# Fitting an antibody to a bacterial acylphosphatase

A tryptophan, the first of an adjacent pair, presents its broad ring from a helix of the acylphosphatase of *Rhodococcus jostii*. That helix, nearby glycine-rich loops and a strand bearing a phenylalanine formed the target site for an antibody Fv. All structures and binding outcomes described here were predicted by computer rather than measured.

Target sequence: MERMTAWVHGFVQGVGFRWWTRARALELGLVGYAANQKDGRVLVIAEGPRDKLETLLTLLRSGDTPGAVDLVVEQWDSARGDLTGFVER

Starting antibody: VH: EVQLLESGGGLVQPGGSLRLSCAASGFTFSDYPMSWVRQAPGKGLEWVSSINQDGSYIYYADSVKGRFTISRDNSKNTLYLQMNSLRAEDTAVYYCARHAGSDYDSNNGFDVWGQGTTVTVSS VL: QAVLTQPASLSASPGASASLTCTLRSGISVGRKIIYWYQQKPGSPPQYLLRYLSDDFKQQGSGVPSRFSGSKDASANAGILLISGLQSEDEADYYCMIYHGKDAVFGGGTKLTVL

The two are predicted to dock like this:
């Protein structure tokens, strides 16, 4: 069980990006959240099996997202285990 | 009442320029990403350009890139489209459209549209 | 090749159902895309109807009657707008839209006639 922190840069607020990300994360059995940042980015925090987290990261970079993604910057850590479900924040 | 009102359309010769404006009211304009969408006479919808809340992310359709510039003035609640090097194929009604901006909003499409302003590019 | 293809016209009787298709170009999977639907009546701007990703992730536009619904046909690589219980006021042009790459892309539109 690992934790991915992903910073999503682009036209990603007000376009359904967090809603879409939640749908994909739940289909993968991941827990965490997607949160709009004041600087226009979206922060994605996800915990689960590494292979499922890598699938989510691939989806965020896929060109299938709502809006337009310029860059995704990710960081990997051990899971904290303090998250339930996947929510929009 | 939430409203968008476009202005600045008109008749212009090929190679000319126009600046379109879209005045927003009834909502906090700076919280919402905005777009321009156009419709040629008797034709379908074509996305033109999008701008996020503070202007840090701007995107153009390939057909207008390098000729059109989207901008916004959040202190005046106004969206702009500067159109240069106009061509006959730019003839259309130009709509300003608001993206849904709420964190939990069920409406994530273009949820508010203006009535449009007509641009005619003709010799 | 067009990213989205819609039939140019469709006719149906009052009280019947109409099924409007939006076919994605080969190489773009409908399963991964949110399909947005818009209605436009003559002389008016478009209005947002709904979006559909899956049966668990779909959303009706504000004030849009429940007789409008979205679905997908994965074998046809298409989004579908279903309008049941057709009324005369449903006569309009209907556009689908997806985000693709860095663009918002509309279909060519379907003119629905209720007769």
């Amino acid at each position: 069980m690992e934790r991915m922190t992903a910073w999503v840069h682009g036209f990603v607020q007000g376009v359904g990006f967090r809603w879409w990300t939640r749908a994909r994360a739940l289909e993968l059995g991941l827990v965490g959240y997607a949160a709009n940042q004041k600087d226009g980015r979206v922060l994605v925090i996800a915990e689960g099996p590494r292979d499922k987290l890598e699938t989510l990261l691939t989806l965020l970079r896929s060109g299938d997202t709502p809006g337009a993604v310029d860059l995704v910057v990710e960081q990997w850590d051990s899971a904290r285990g303090d998250l339930t479900g996947f929510v929009e924040r | 009442e939430v409203q968008l009102l476009e202005s600045g359309g008109g008749l212009v010769q090929p190679g000319g320029s126009l600046r379109l404006s879209c005045a927003a009211s009834g909502f906090t304009f700076s919280d919402y990403p905005m777009s321009w969408v156009r419709q040629a006479p008797g034709k379908g919808l074509e996305w033109v350009s999008s701008i996020n809340q503070d202007g840090s992310y701007i995107y153009y359709a390939d057909s207008v890139k390098g000729r059109f510039t989207i901008s916004r003035d959040n202190s005046k609640n106004t969206l702009y489209l500067q159109m240069n090097s106009l061509r006959a194929e730019d003839t259309a009604v130009y709509y300003c459209a608001r993206h849904a901006g709420s964190d939990y909003d069920s409406n994530n499409g273009f949820d508010v549209w203006g009535q449009g302003t007509t641009v005619t590019v003709s010799s | 090749q067009a990213v989205l293809t819609q039939p140019a016209s469709l006719s149906a009787s009052p009280g019947a159902s109409a099924s409007l298709t939006c076919t994605l170009r080969s190489g773009i999977s409908v399963g991964r895309k949110i399909i947005y639907w818009y209605q436009q009546k003559p002389g008016s701007p478009p209005q947002y109807l709904l979006r559909y990703l899956s049966d668990d992730f779909k959303q009706q536009g504000s004030g849009v009657p429940s007789r409008f619904s979205g679905s997908k046909d994965a074998s046809a690589n298409a989004g579908i707008l279903l309008i049941s219980g057709l009324q005369s006021e449903d006569e309009a042009d209907y556009y689908c839209m997806i985000y693709h790459g860095k663009d918002a892309v509309f279909g060519g539109g379907t003119k629905l006639t209720v007769l």

Residues are numbered sequentially along each chain. At the start, the heavy chain surrounded target F11, while the light chain covered target W19, W20 and P66. Each round mutated the running best, and mutations were kept only if they improved on it.

## Round 1: light-chain Y99->R

Light-chain Y99->R, in CDR-L3, underperformed the starting design in silico by a wide margin. The tyrosine had rested against target V15, P66 and G67. Arginine stayed on V15 and hydrogen-bonded to its backbone but left the other two, suggesting that a flexible, charged side chain was a poor substitute for a ring on this nonpolar patch.

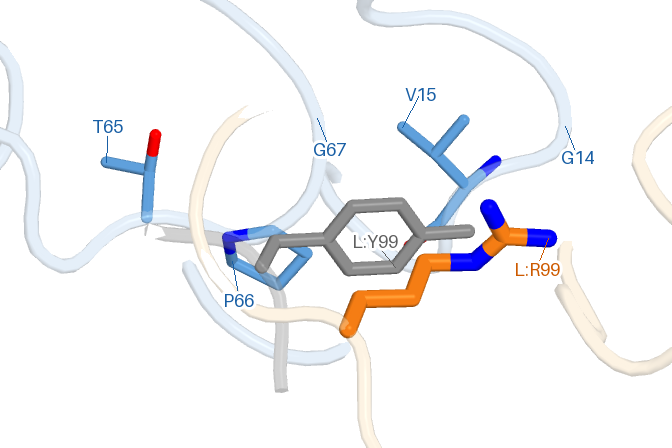
Light-chain Y99->R, with the old side chain in gray, the new one in orange, and target residues including V15, P66 and G67 in blue. Throughout, dashed lines are the polar contacts of just the one model drawn; the discussion ignores those that don't recur across predictions.

## Round 2: heavy-chain P33->Q and light-chain K102->F

Heavy-chain P33->Q (CDR-H1) and light-chain K102->F (CDR-L3) were together disfavored by the calculation. Glutamine kept proline's contact with target F11 and added Q13. Phenylalanine lay against target A68 and D70 but could not replace lysine's salt bridge to D70. Either mutation could have been responsible.

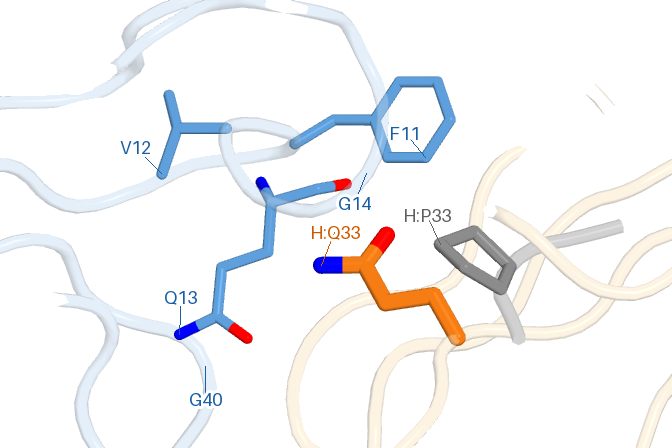
Heavy-chain P33->Q beside target F11, Q13 and G14.

## Round 3: light-chain K33->A and F57->K

With light-chain K33->A (CDR-L1) and F57->K (CDR-L2), the modelled interface deteriorated sharply. Alanine gave up a salt bridge to target D64 and a hydrogen bond to the G63 backbone. The new lysine kept target W19 and paired with E88, but left A23 and L26 and sat near the positive R22. The antibody also shifted, further obscuring the cause.

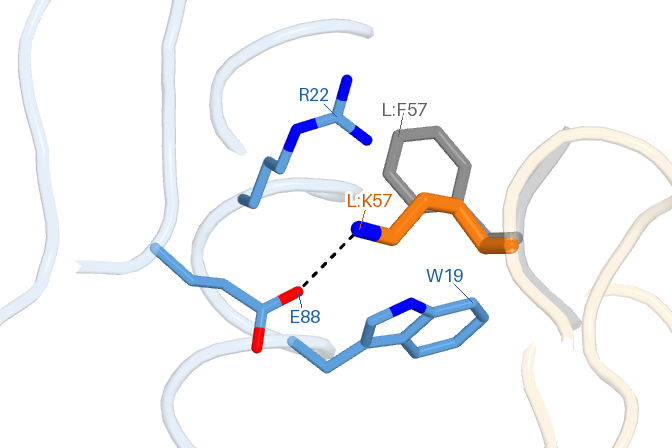
Light-chain F57->K near target W19, R22 and E88, with the old binder laid onto the new pose.

## Round 4: light-chain F57->V

The calculation strongly disfavored light-chain F57->V. Phenylalanine had spanned W19, A23 and L26 along the target helix, whereas valine fell short of L26. Both are hydrophobic, so reach or ring surface probably made the difference.

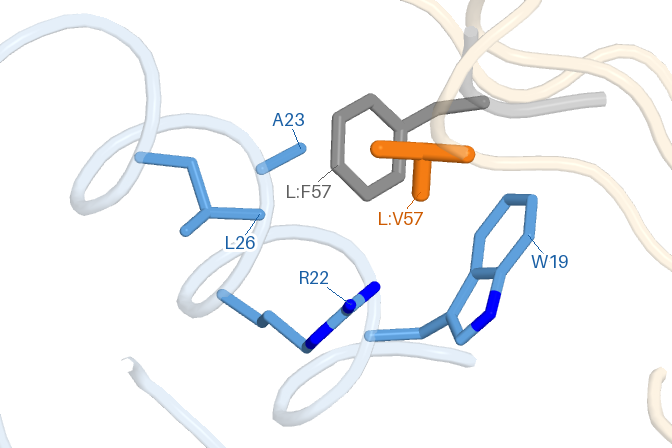
Light-chain F57->V against target W19, R22, A23 and L26.

## Round 5: heavy-chain N108->Q

Heavy-chain N108->Q, in CDR-H3, slightly outperformed the running best in silico and was kept. Asparagine had only grazed the target's G14 to G16 loop, while glutamine settled against G16. Its extra methylene may have closed a small gap without changing the amide chemistry.

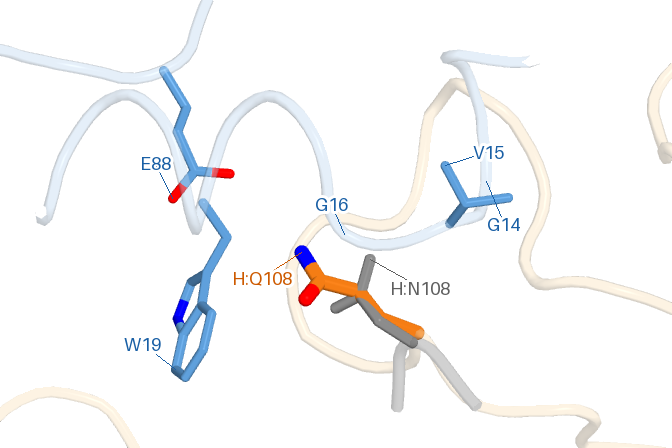
Heavy-chain N108->Q beside target G14, V15 and G16.

## Round 6: light-chain R32->K and G101->Q

Light-chain R32->K (CDR-L1) and G101->Q (CDR-L3) left the modelled interface about as good as before. Lysine lost arginine's salt bridge to target D64 but still touched it and added L59. Both positions kept their backbone hydrogen bonds, to target W20 and G63 respectively, which may explain the tolerance.

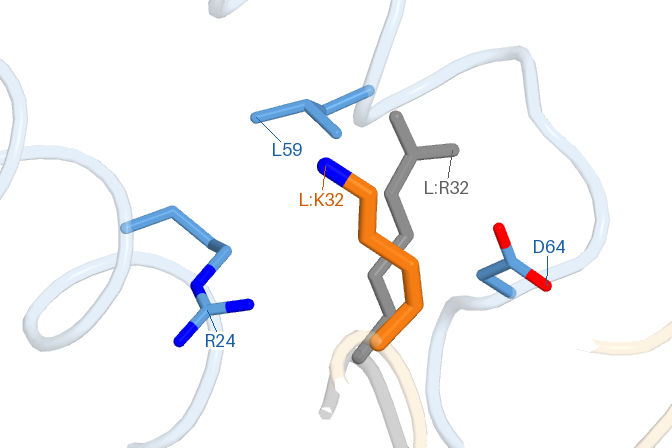
Light-chain R32->K among target R24, L59 and D64.

## Round 7: heavy-chain H99->N and G101->D

Heavy-chain H99->N and G101->D, both in CDR-H3, were favored by the calculation and carried forward. Asparagine gave up histidine's contact with target F11 and only brushed G14 and V15. Where glycine had hardly reached the target, aspartate lay along G14, V15 and G16 and hydrogen-bonded to the G16 backbone. Backbone amides suit a carboxylate, perhaps offsetting the nearby negative charge of target E88, but neither mutation could be credited alone.

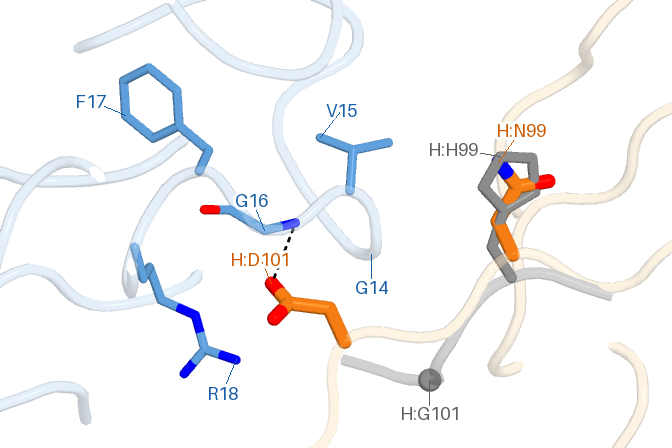
Heavy-chain G101->D and H99->N along target G14 to R18, with the old binder laid onto the new pose.

## Round 8: light-chain F57->W and Y99->N

Combining light-chain F57->W with Y99->N made the modelled interface deteriorate greatly. Tryptophan covered the same target residues as phenylalanine: W19, R22, A23 and L26. Asparagine kept target P66 but traded tyrosine's packing on V15 for a hydrogen bond to its backbone. Round 1 made the missing ring a plausible cause, though tryptophan's bulk could also have contributed.

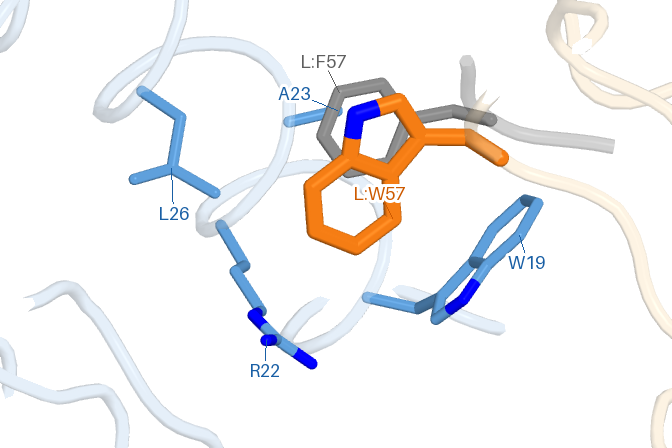
Light-chain F57->W against target W19, R22, A23 and L26.

## Round 9: light-chain Y99->F

Light-chain Y99->F outperformed the running best in silico and was kept. The ring remained on target V15 and P66, and elsewhere heavy-chain N99 gained a hydrogen bond to the target G14 backbone. The ring's unchanged contacts did not explain the gain, although shedding a hydroxyl may have suited these nonpolar surroundings.

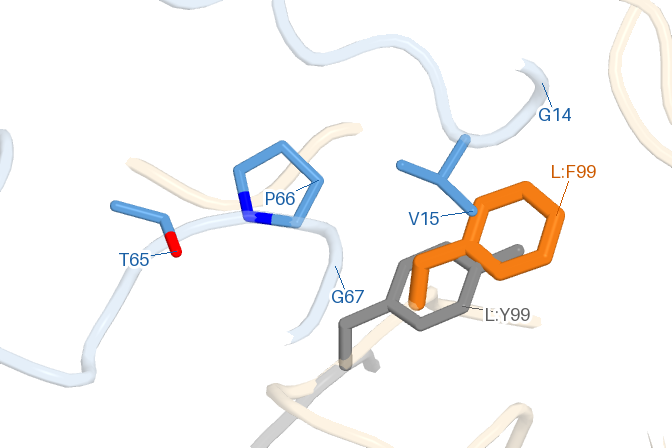
Light-chain Y99->F beside target V15, P66 and G67.

## Round 10: heavy-chain P33->H

Heavy-chain P33->H was heavily disfavored by the calculation. Histidine hydrogen-bonded to target Q13 and touched G14, but abandoned proline's partner, F11. Heavy-chain S50 and N52 also came away from that ring, so the new polar contacts apparently could not make up for a disrupted pocket.

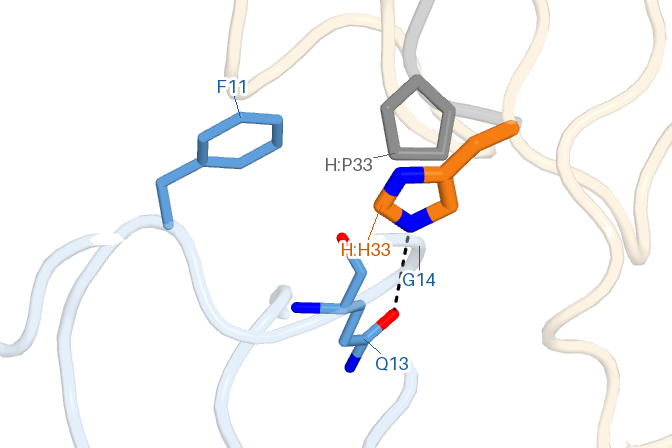
Heavy-chain P33->H with target F11, Q13 and G14.

## Round 11: heavy-chain D101->V

Heavy-chain D101->V roughly matched the running best in silico. By now the aspartate had a hydrogen bond to the target G14 backbone and a salt bridge to R18. Valine lost both, keeping only the bond from its own backbone to target R18. The carboxylate thus seemed dispensable, despite its attractive contacts.

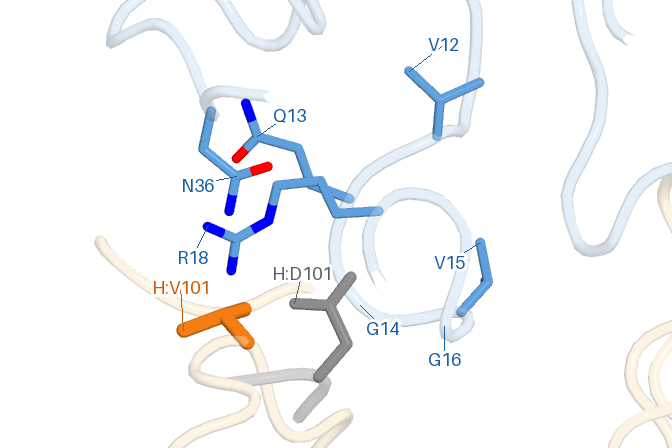
Heavy-chain D101->V near target G14, R18 and N36.

## Round 12: heavy-chain Y59->E

After heavy-chain Y59->E, in CDR-H2, the modelled interface deteriorated slightly. Glutamate preserved tyrosine's contacts with target F11 and A68 but brought a negative charge close to D70. Heavy-chain Y57 lost its hydrogen bond to that aspartate, consistent with mild local repulsion.

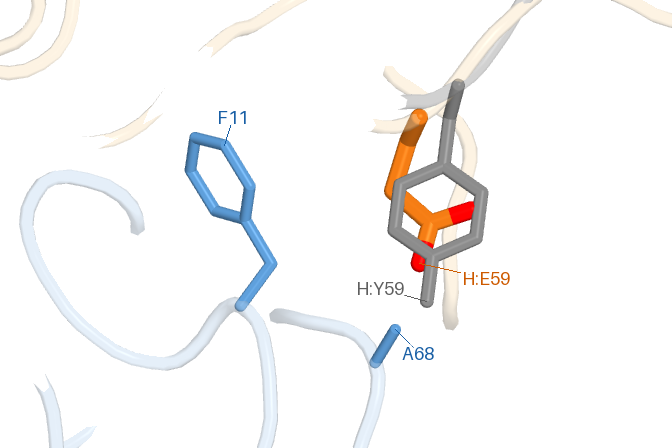
Heavy-chain Y59->E beside target F11 and A68.

## Round 13: heavy-chain A100->Y

The calculation was largely indifferent to heavy-chain A100->Y in CDR-H3. Alanine and tyrosine alike only skimmed target G14, so the larger side chain apparently found no useful new surface.

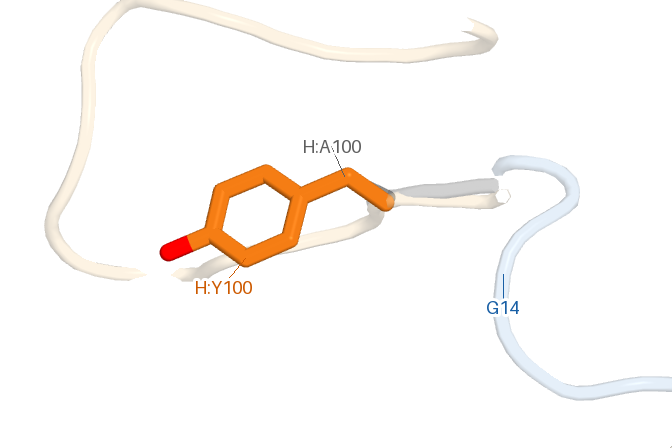
Heavy-chain A100->Y near target G14.

## Round 14: heavy-chain P33->M and light-chain R51->W

Heavy-chain P33->M, paired with light-chain R51->W in the framework, underperformed severely in silico. Methionine still touched target F11, but the antibody moved and heavy-chain S50 and N52 lost that ring. Arginine had lain against target W19, whereas tryptophan found no lasting partner. Added bulk at either position may have displaced the antibody.

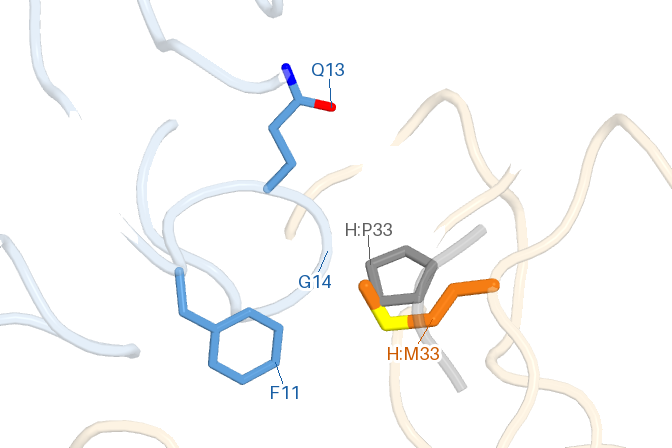
Heavy-chain P33->M with target F11, Q13 and G14.

## Round 15: light-chain G101->Q

On its own, light-chain G101->Q performed about level with the running best in silico. Glycine's backbone hydrogen bond to the target G67 backbone gave way to glancing contacts with G63, T65, G67 and A68. That particular bond appeared to matter little.

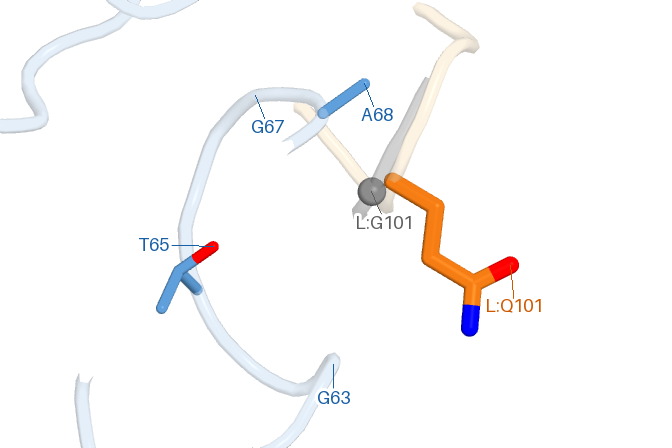
Light-chain G101->Q near target G63, T65, G67 and A68.

## Round 16: heavy-chain N99->L and light-chain G101->H

Heavy-chain N99->L with light-chain G101->H was neither favored nor disfavored by the calculation. Leucine lost asparagine's hydrogen bond to target G14 but stayed against it and reached F11. Histidine bonded to the backbone of target G63, where glycine had used G67. These exchanges may have been individually neutral or may have cancelled out.

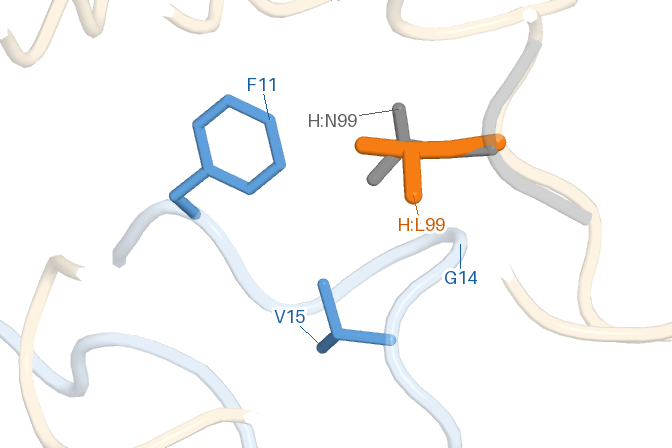
Heavy-chain N99->L beside target F11, G14 and V15.

## Round 17: heavy-chain Y57->T and light-chain K33->R

With heavy-chain Y57->T (CDR-H2) and light-chain K33->R, the modelled interface deteriorated steeply. Tyrosine had covered target G10 and F11 and hydrogen-bonded to D70, while threonine made no stable contact. Arginine bonded to the target G63 backbone and touched D64 without lysine's salt bridge. The antibody shifted, taking heavy-chain P33, S50 and N52 off target F11. The lost tyrosine was a plausible cause, but was never tested alone.

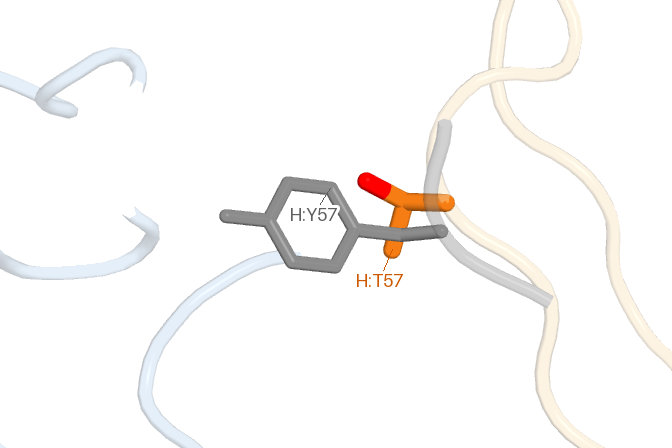
Heavy-chain Y57->T, with the old binder laid onto the new pose and no target residue close enough to draw.

## Round 18: light-chain F99->M

Light-chain F99->M greatly underperformed the running best in silico. Methionine retained target P66 but lost V15, and heavy-chain Y57 came off target F11 and D70. Hydrophobicity alone seemed insufficient here, perhaps because a flat, rigid ring spanned the patch better.

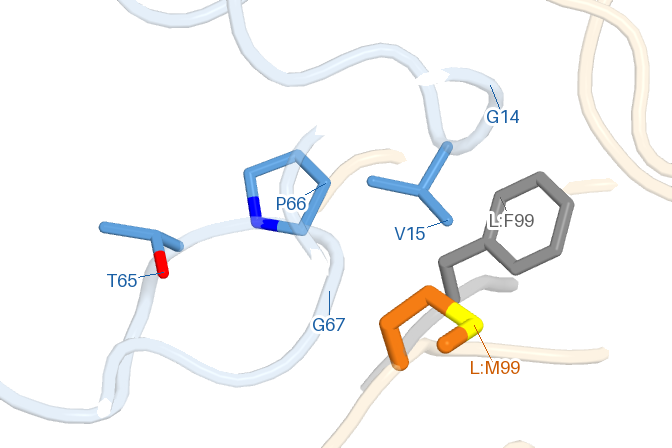
Light-chain F99->M beside target V15, P66 and G67.

## The final design

The overall best came from round 9 and carried heavy-chain H99->N, G101->D and N108->Q with light-chain Y99->F. It far outperformed the starting antibody in silico, and its interface was predicted with confidence.

Final antibody: VH: EVQLLESGGGLVQPGGSLRLSCAASGFTFSDYPMSWVRQAPGKGLEWVSSINQDGSYIYYADSVKGRFTISRDNSKNTLYLQMNSLRAEDTAVYYCARNADSDYDSNQGFDVWGQGTTVTVSS VL: QAVLTQPASLSASPGASASLTCTLRSGISVGRKIIYWYQQKPGSPPQYLLRYLSDDFKQQGSGVPSRFSGSKDASANAGILLISGLQSEDEADYYCMIFHGKDAVFGGGTKLTVL

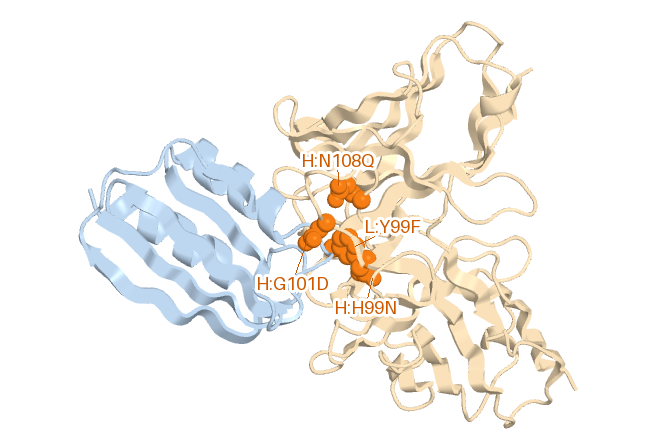
The whole final complex, with the target in pale blue, the binder in pale orange and side chains that differ from the start as orange spheres.

## What this target wants from a binder

The predictions favored aromatic rings on the target's nonpolar patches. At light-chain 99, over target V15 and P66, phenylalanine did better than tyrosine, while arginine and methionine fared far worse. At light-chain 57, phenylalanine spanned the target helix from W19 to L26, which valine could not.

Around target F11, they favored a pocket of compact heavy-chain P33 with S50, N52, Y57 and Y59. Along the target's G14 to G16 loop, they slightly preferred glutamine at heavy-chain 108 and favored N99 with D101 over the original pair. Hydrophobic replacements at those last two positions were tolerated, so their polar contacts did not seem essential. Heavy-chain 100 and light-chain 101 were also permissive.

The calculations argued against bulk at heavy-chain 33, a negative charge beside target D70, and giving up nonpolar packing for new hydrogen bonds. Light-chain K33 and K102, which formed salt bridges, and light-chain R51 and heavy-chain Y57 changed only in disfavored pairs, so keeping them is the cautious reading of the predictions.